Mutations in a minibinder against an ABM domain-containing protein

The target, an ABM domain-containing protein from Rhodospirillales: MQTTTPTGTLAFTVTWEAKPGEVPALTEIVRRFLPLARQESGTQLLTVQQDAADPGKFLFYEIFDDEAAFAAHQEMPHFRELILEQALPRLLKRERTRYTPL

The starting binder, 83 residues long: VSEAGLRKAERMGDVVEAYVYFFKPDEIDQEDLAEARSLIARAAELAKKAEGPDPGEEYRSLVAQAKVIMRRFEKVFLKNYGQ

Co-folded model of the target and the binder:
Amino acid sequence: MQTTTPTGTLAFTVTWEAKPGEVPALTEIVRRFLPLARQESGTQLLTVQQDAADPGKFLFYEIFDDEAAFAAHQEMPHFRELILEQALPRLLKRERTRYTPL
Amino acid sequence: VSEAGLRKAERMGDVVEAYVYFFKPDEIDQEDLAEARSLIARAAELAKKAEGPDPGEEYRSLVAQAKVIMRRFEKVFLKNYGQ
Repeated sequence: MQTTTPTGTLAFTVTWEAKPGEVPALTEIVRRFLPLARQESGTQLLTVQQDAADPGKFLFYEIFDDEAAFAAHQEMPHFRELILEQALPRLLKRERTRYTPL
Repeated sequence: VSEAGLRKAERMGDVVEAYVYFFKPDEIDQEDLAEARSLIARAAELAKKAEGPDPGEEYRSLVAQAKVIMRRFEKVFLKNYGQ
């Protein structure tokens, strides 16, 4: 028997809705963020997609090793700099939803 | 005018106002908010009056103090909206 998900693994979606006119800046922010976040040892998966009909809507799907990996992710300088300081002011909505991996 | 200094102060102001936008009223300390706004506004004024690209040590001190407060807002944000 193979387990596909170790105990304590965290999975999230994050959705963004961009303020008017902010999509180009947000797209660039995400392009800078992804390689940095993917290099974190505790990140198993981090993908981001724009809605095909509305590029102002972003969907992130994220999987982390455990609670410590997730906490470390949020403490990274690039998270503060790109997500909190640059992206957040450009968003109308942001929502994170936690999931249990199967 | 220190244009880089002014842009940095303006971006800090945008971040503070983003926290105000997303927080419920009881999630942000009102004295901290008033102080952060004041520190950032004063930093922006120093950057405008600077005689070159370096806005000076007083500017750096104001920015550092504002960042301490913004780190407190960050902690609250991650606690309340990290799910």

The site spans a helical stretch of the target, including Arg80, Leu84, Leu88 and Pro89, and the strand running from Leu92 to Arg96. The binder meets it with its first and third helices and its tail. All structures here are predicted, and every outcome is computed from them, not measured. Each mutant is compared with the parent, the best design up to that point.

A18Y changes an alanine in the binder's first helix that rests against target Leu88 and Pro89. The result is a large predicted loss. The mutant cannot be placed on the target with confidence, probably because the helix lies too close here to admit an aromatic ring.

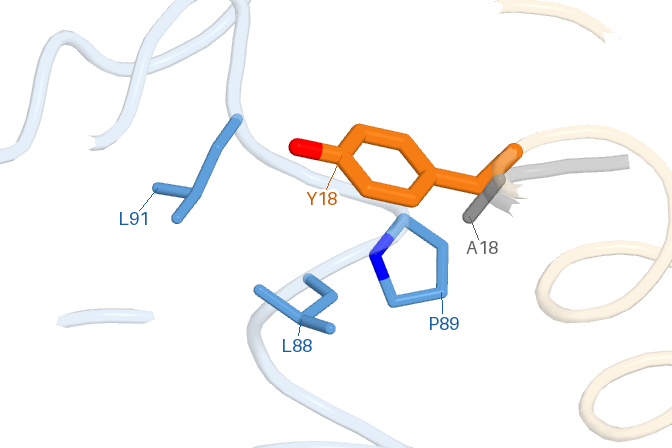
A18Y beside target Leu88, Pro89 and Leu91, with the old side chain in gray, the new one in orange and target residues in blue. Throughout, dashed lines are the polar contacts of just the one model drawn; the text follows the consensus of the predictions, so the two can differ.

E74K reverses a charge in the third helix, where Glu74 forms a salt bridge with target Arg80 and lies against both it and Leu84. This brings a large predicted loss. No reliable binding arrangement emerges, and the likely cause is that lysine turns attraction to the arginine into repulsion.

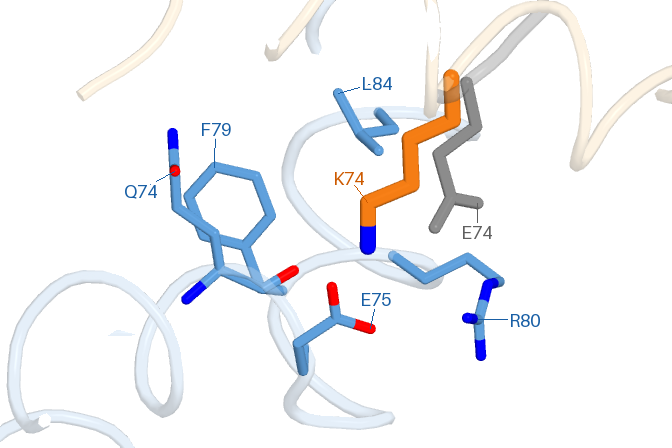
E74K laid onto the parent's pose, near target Gln74, Phe79, Arg80 and Leu84.

R11S shortens a first-helix arginine that has no consistent contact with the target. It gives a predicted gain, and the mutant becomes the parent. Ser11 makes no lasting contact either, so the interface offers no direct explanation.

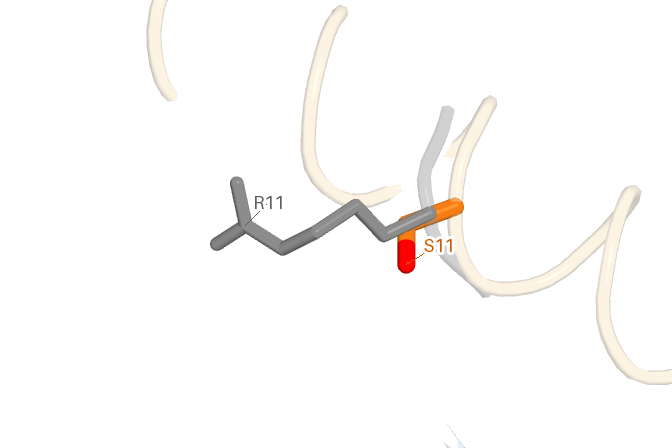
R11S, with no target residue near enough to draw.

F77Y adds a hydroxyl to a third-helix ring that sits on target Leu84 and Leu88. The prediction is essentially unchanged, and the parent stays. Tyr77 keeps both leucines and also touches and hydrogen-bonds to target Arg94, without a clear benefit in this comparison.

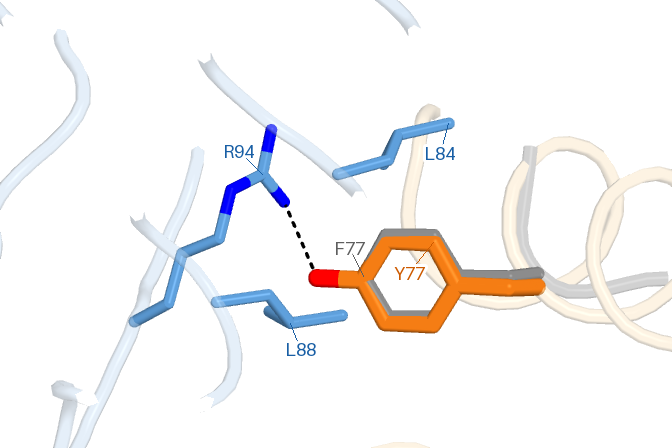
F77Y with target Leu84, Leu88 and Arg94.

Y21F removes the hydroxyl from binder Tyr21, which lies against target Leu92 and hydrogen-bonds to its backbone. A predicted loss follows. Phe21 still touches the leucine but cannot make the hydrogen bond, suggesting that the polar link to the backbone is the useful part.

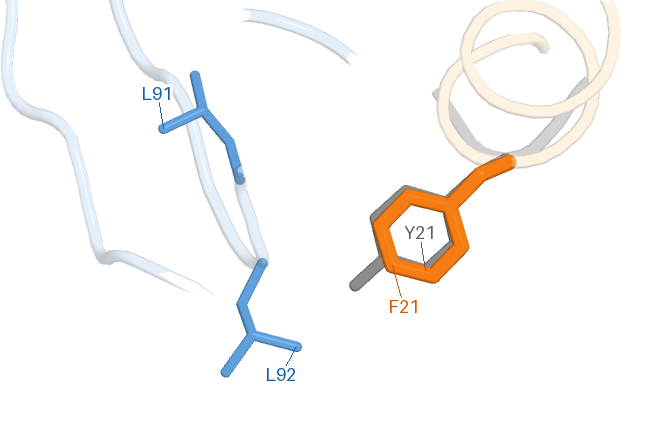
Y21F with target Leu91 and Leu92.

F77Q puts a polar amide in place of the ring that covers target Leu84 and Leu88. The predicted loss is large. The model finds no dependable placement for this binder, presumably because glutamine is a poor cover for two hydrophobic side chains.

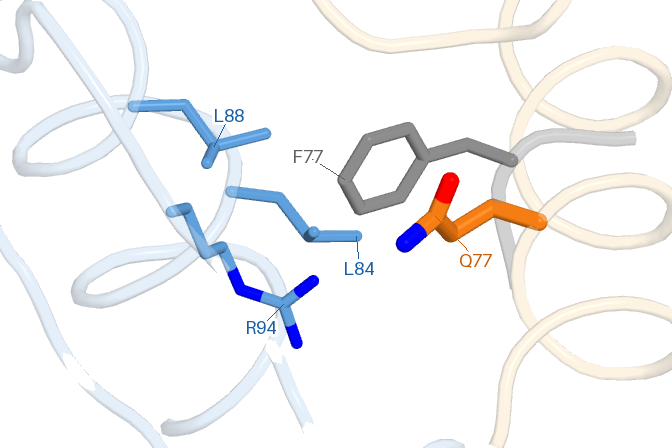
F77Q with target Leu84, Leu88 and Arg94.

L78F enlarges a third-helix leucine that nestles against target Gln74, Phe79 and Leu84. It comes out as a large predicted loss. Phe78 touches the same residues, but backbone hydrogen bonds disappear between binder Tyr81 and target Arg94, and between binder Gly82 and target Gln74 and Arg96. The bulkier ring may push the end of the helix out of position.

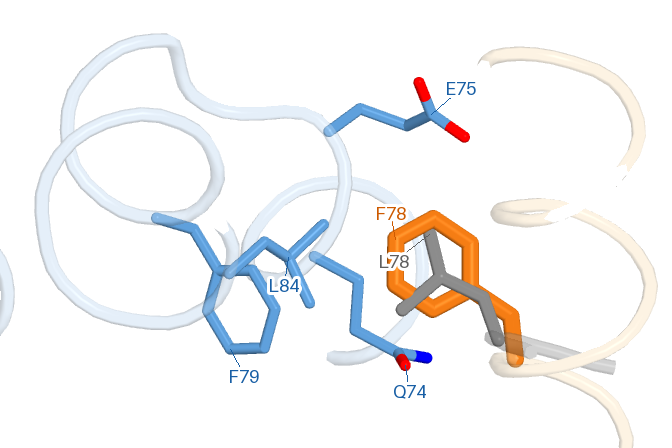
L78F with target Gln74, Glu75, Phe79 and Leu84.

Y21H places a smaller polar ring where the tyrosine touches target Leu92 and bonds to its backbone. The predicted outcome is about even, so the parent is kept. His21 preserves the hydrogen bond but gives up the packing, and binder Gly82 loses its bond to target Gln74. Taken with Y21F, this suggests that the hydrogen bond matters more than the packing at position 21.

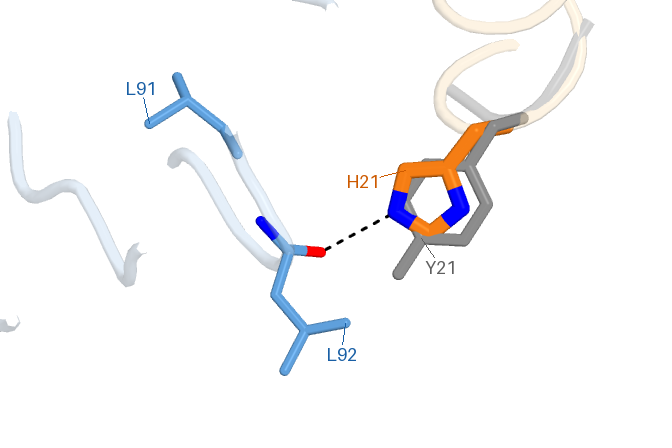
Y21H with target Leu91 and Leu92.

F23M changes a loop residue just past the first helix, one with no regular target contact. The mutant shows a predicted gain and takes over as parent, carrying R11S with it. Met23 has no regular contact either, and binder Gln83 loses a backbone hydrogen bond to target Arg96. The contacts do not account for the gain.

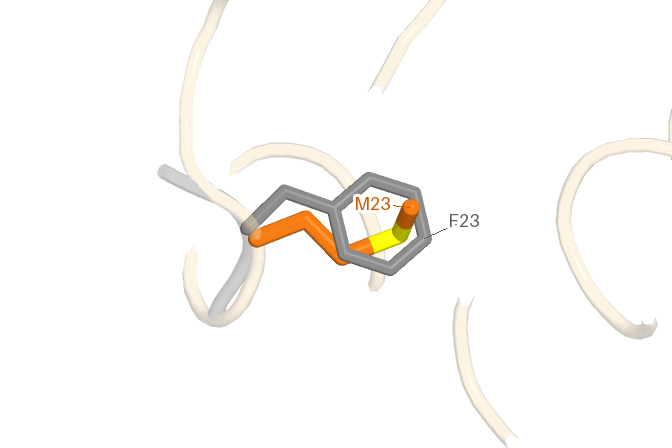
F23M, with no target residue close enough to show.

F22L replaces a first-helix ring that lies among target Leu88, Leu91, Leu92 and Lys93. A large predicted loss results. Leu22 reaches only Leu88, so a hydrophobic side chain apparently is not enough unless it can span the patch.

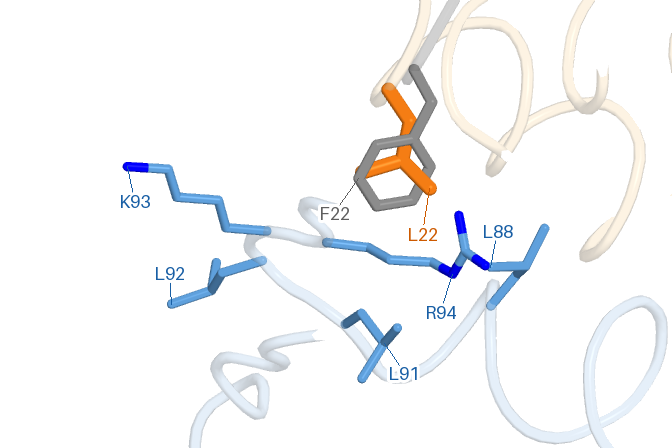
F22L with target Leu88 and Leu91 through Arg94.

E74I swaps the glutamate that pairs with target Arg80 and touches Leu84 for a branched hydrophobic residue. The mutation causes a large predicted loss. Ile74 keeps the leucine contact, but the salt bridge is gone and binder Arg71 no longer rests on target Arg80. Since both neutralizing and reversing the charge do badly, the negative charge itself seems necessary.

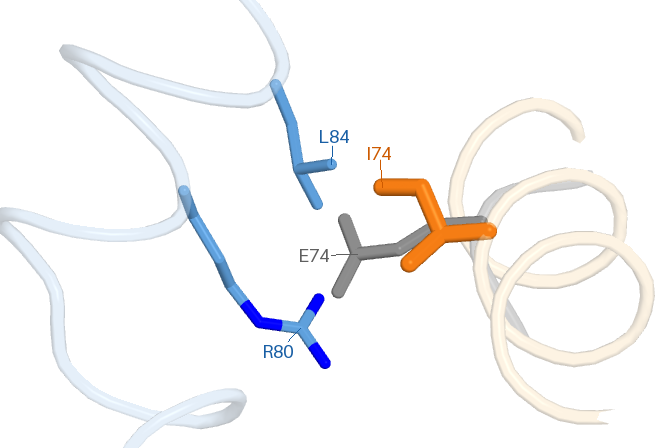
E74I with target Arg80 and Leu84.

G82A adds a methyl group in the binder's tail, where the glycine backbone hydrogen-bonds to target Gln74 and Arg96. The prediction barely moves, and the mutation is not kept. Ala82 retains only the bond to Arg96. The Gln74 bond, also absent in Y21H, appears dispensable.

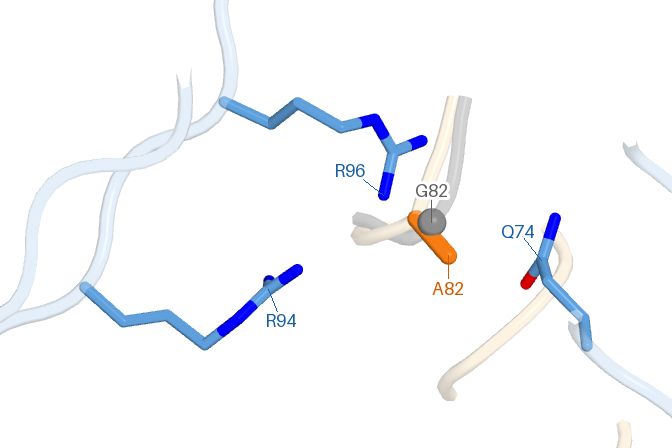
G82A with target Gln74, Arg94 and Arg96.

D14A trims a first-helix aspartate that leans on target Pro89. There is no clear predicted gain or loss, and the parent stands. Ala14 only grazes the proline, so this contact probably contributes little.

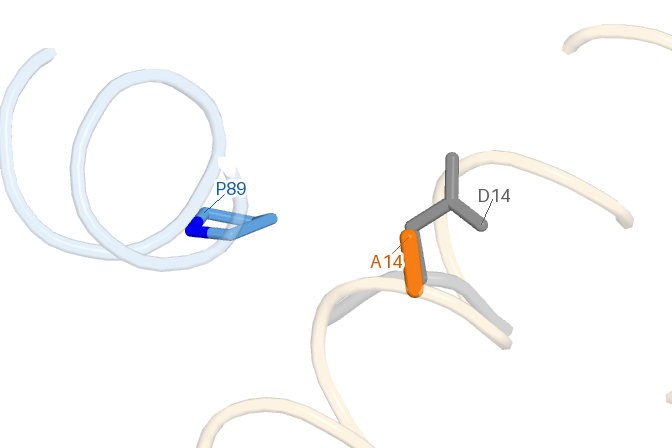
D14A with target Pro89.

F22V puts a short, branched side chain in place of the ring that meets target Leu88, Leu91, Leu92 and Lys93. Here the predicted loss is large. The mutant has no trustworthy modelled position on the target. Valine is smaller even than leucine and likely leaves most of the patch uncovered.

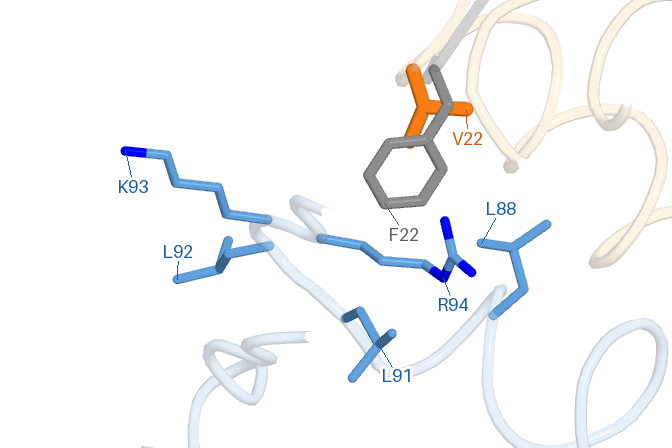
F22V with target Leu88 and Leu91 through Arg94.

F22W sets a larger ring against that same patch of target Leu88, Leu91, Leu92 and Lys93. This too is a large predicted loss. Trp22 keeps all those contacts and reaches Arg94, but neighboring binder Tyr21 stops packing on target Leu92. The indole may crowd the site, which would make phenylalanine the best fit between too small and too large.

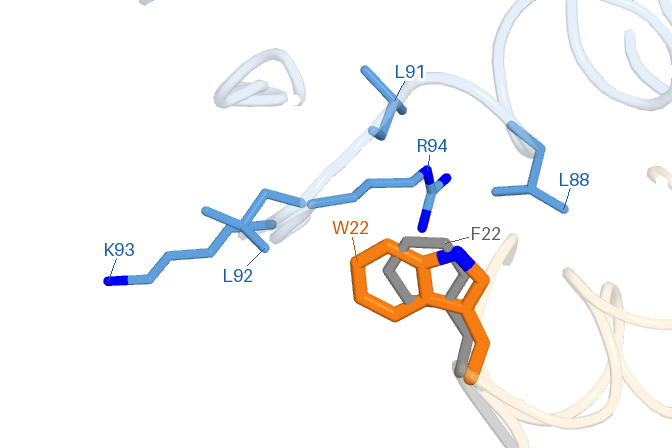
F22W with target Leu88 and Leu91 through Arg94.

F77M substitutes a flexible chain for the ring, which in the current parent touches target Leu84, Leu88 and Arg94. The mutant suffers a large predicted loss. Met77 holds only Leu88, while binder Tyr81 loses its backbone hydrogen bond to target Arg94 and gains a contact with Arg96. Alongside F77Q, this points to a need for a broad aromatic face.

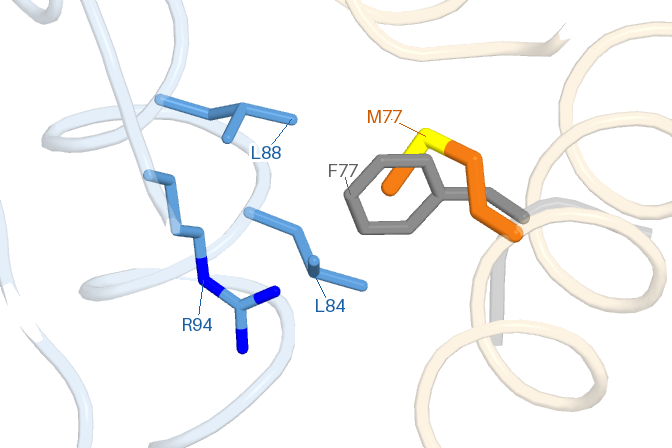
F77M with target Leu84, Leu88 and Arg94.

F77Y is tried again, now in a parent carrying F23M, where Phe77 contacts target Leu84, Leu88 and Arg94. This time it yields a predicted gain and becomes the parent. Tyr77 stays on both leucines and hydrogen-bonds to Arg94. In the tail, binder Gln83 gains a backbone hydrogen bond to target Trp16 and a contact with Ile83. The Arg94 bond also formed in the earlier, neutral comparison, so the benefit may depend on the background and on how the tail settles.

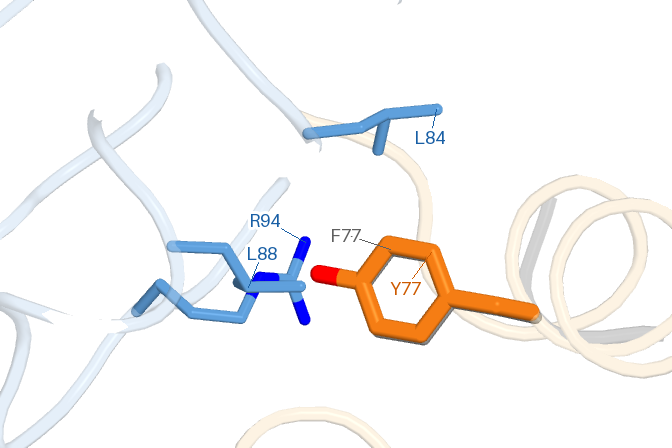
F77Y in the F23M background, with target Leu84, Leu88 and Arg94.

L78I moves the branch point of the side chain that sits against target Gln74, Phe79 and Leu84. Predicted binding holds about level, and the parent is retained. Ile78 keeps the same partners, and binder Glu74 gains packing against target Arg80. The space seems to accept an aliphatic residue of leucine's size more readily than a ring.

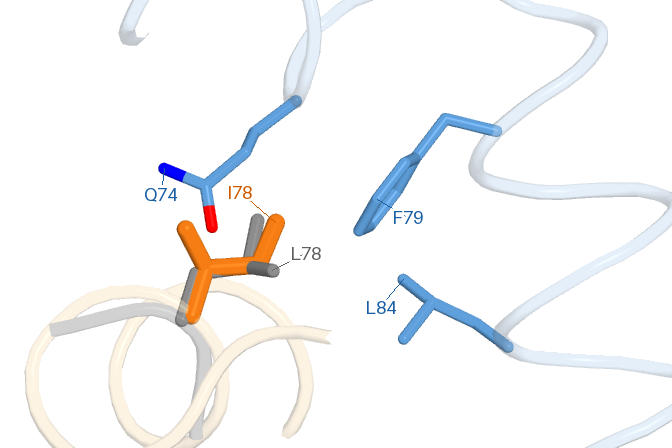
L78I with target Gln74, Phe79 and Leu84.

Q83L changes the binder's last residue, which touches target Val14, Phe79 and Ile83, hydrogen-bonds to Glu62 and makes a backbone hydrogen bond with Trp16. The outcome is a predicted loss. Leu83 keeps the packing but neither hydrogen bond, and binder Gly82 loses its backbone bond to target Arg94. The amide probably helps anchor the tail in a site that is only partly hydrophobic.

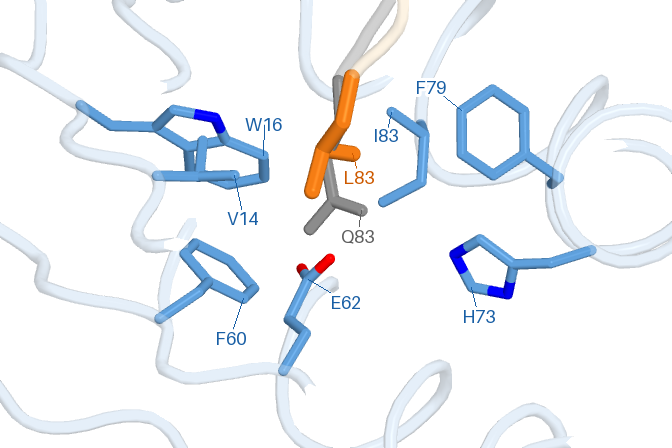
Q83L with target Val14, Trp16, Glu62, Phe79 and Ile83.

The best design carries R11S, F23M and F77Y. It shows a large predicted gain over the start, and its interface is modelled with confidence.

Its sequence: VSEAGLRKAESMGDVVEAYVYFMKPDEIDQEDLAEARSLIARAAELAKKAEGPDPGEEYRSLVAQAKVIMRRFEKVYLKNYGQ

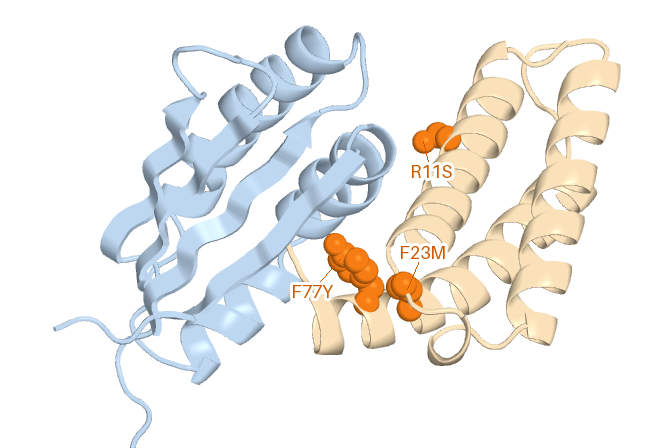
The final complex, with the target in pale blue, the binder in pale orange and the side chains that differ from the start as orange spheres.

The predictions favor a binder that covers the target's hydrophobic surface, from Leu84 to Leu92, with closely fitted side chains. On the binder, that means a small residue such as alanine at 18, phenylalanine at 22, an aromatic ring at 77 and leucine or isoleucine at 78. Tyrosine at 77 matches or beats phenylalanine, depending on the background.

Around this core, the predictions favor specific polar partners: glutamate at binder position 74 for target Arg80, tyrosine or histidine at 21 for the backbone of target Leu92, and glutamine at 83 for target Glu62 and Trp16. Binder positions 14 and 82 tolerate alanine, while Ser11 and Met23 help for reasons the contacts do not reveal. The changes predicted to hurt are extra bulk at 18, 22 or 78, loss of the ring at 22 or 77, loss of the negative charge at 74, and side chains that cannot hydrogen-bond at 21 or 83.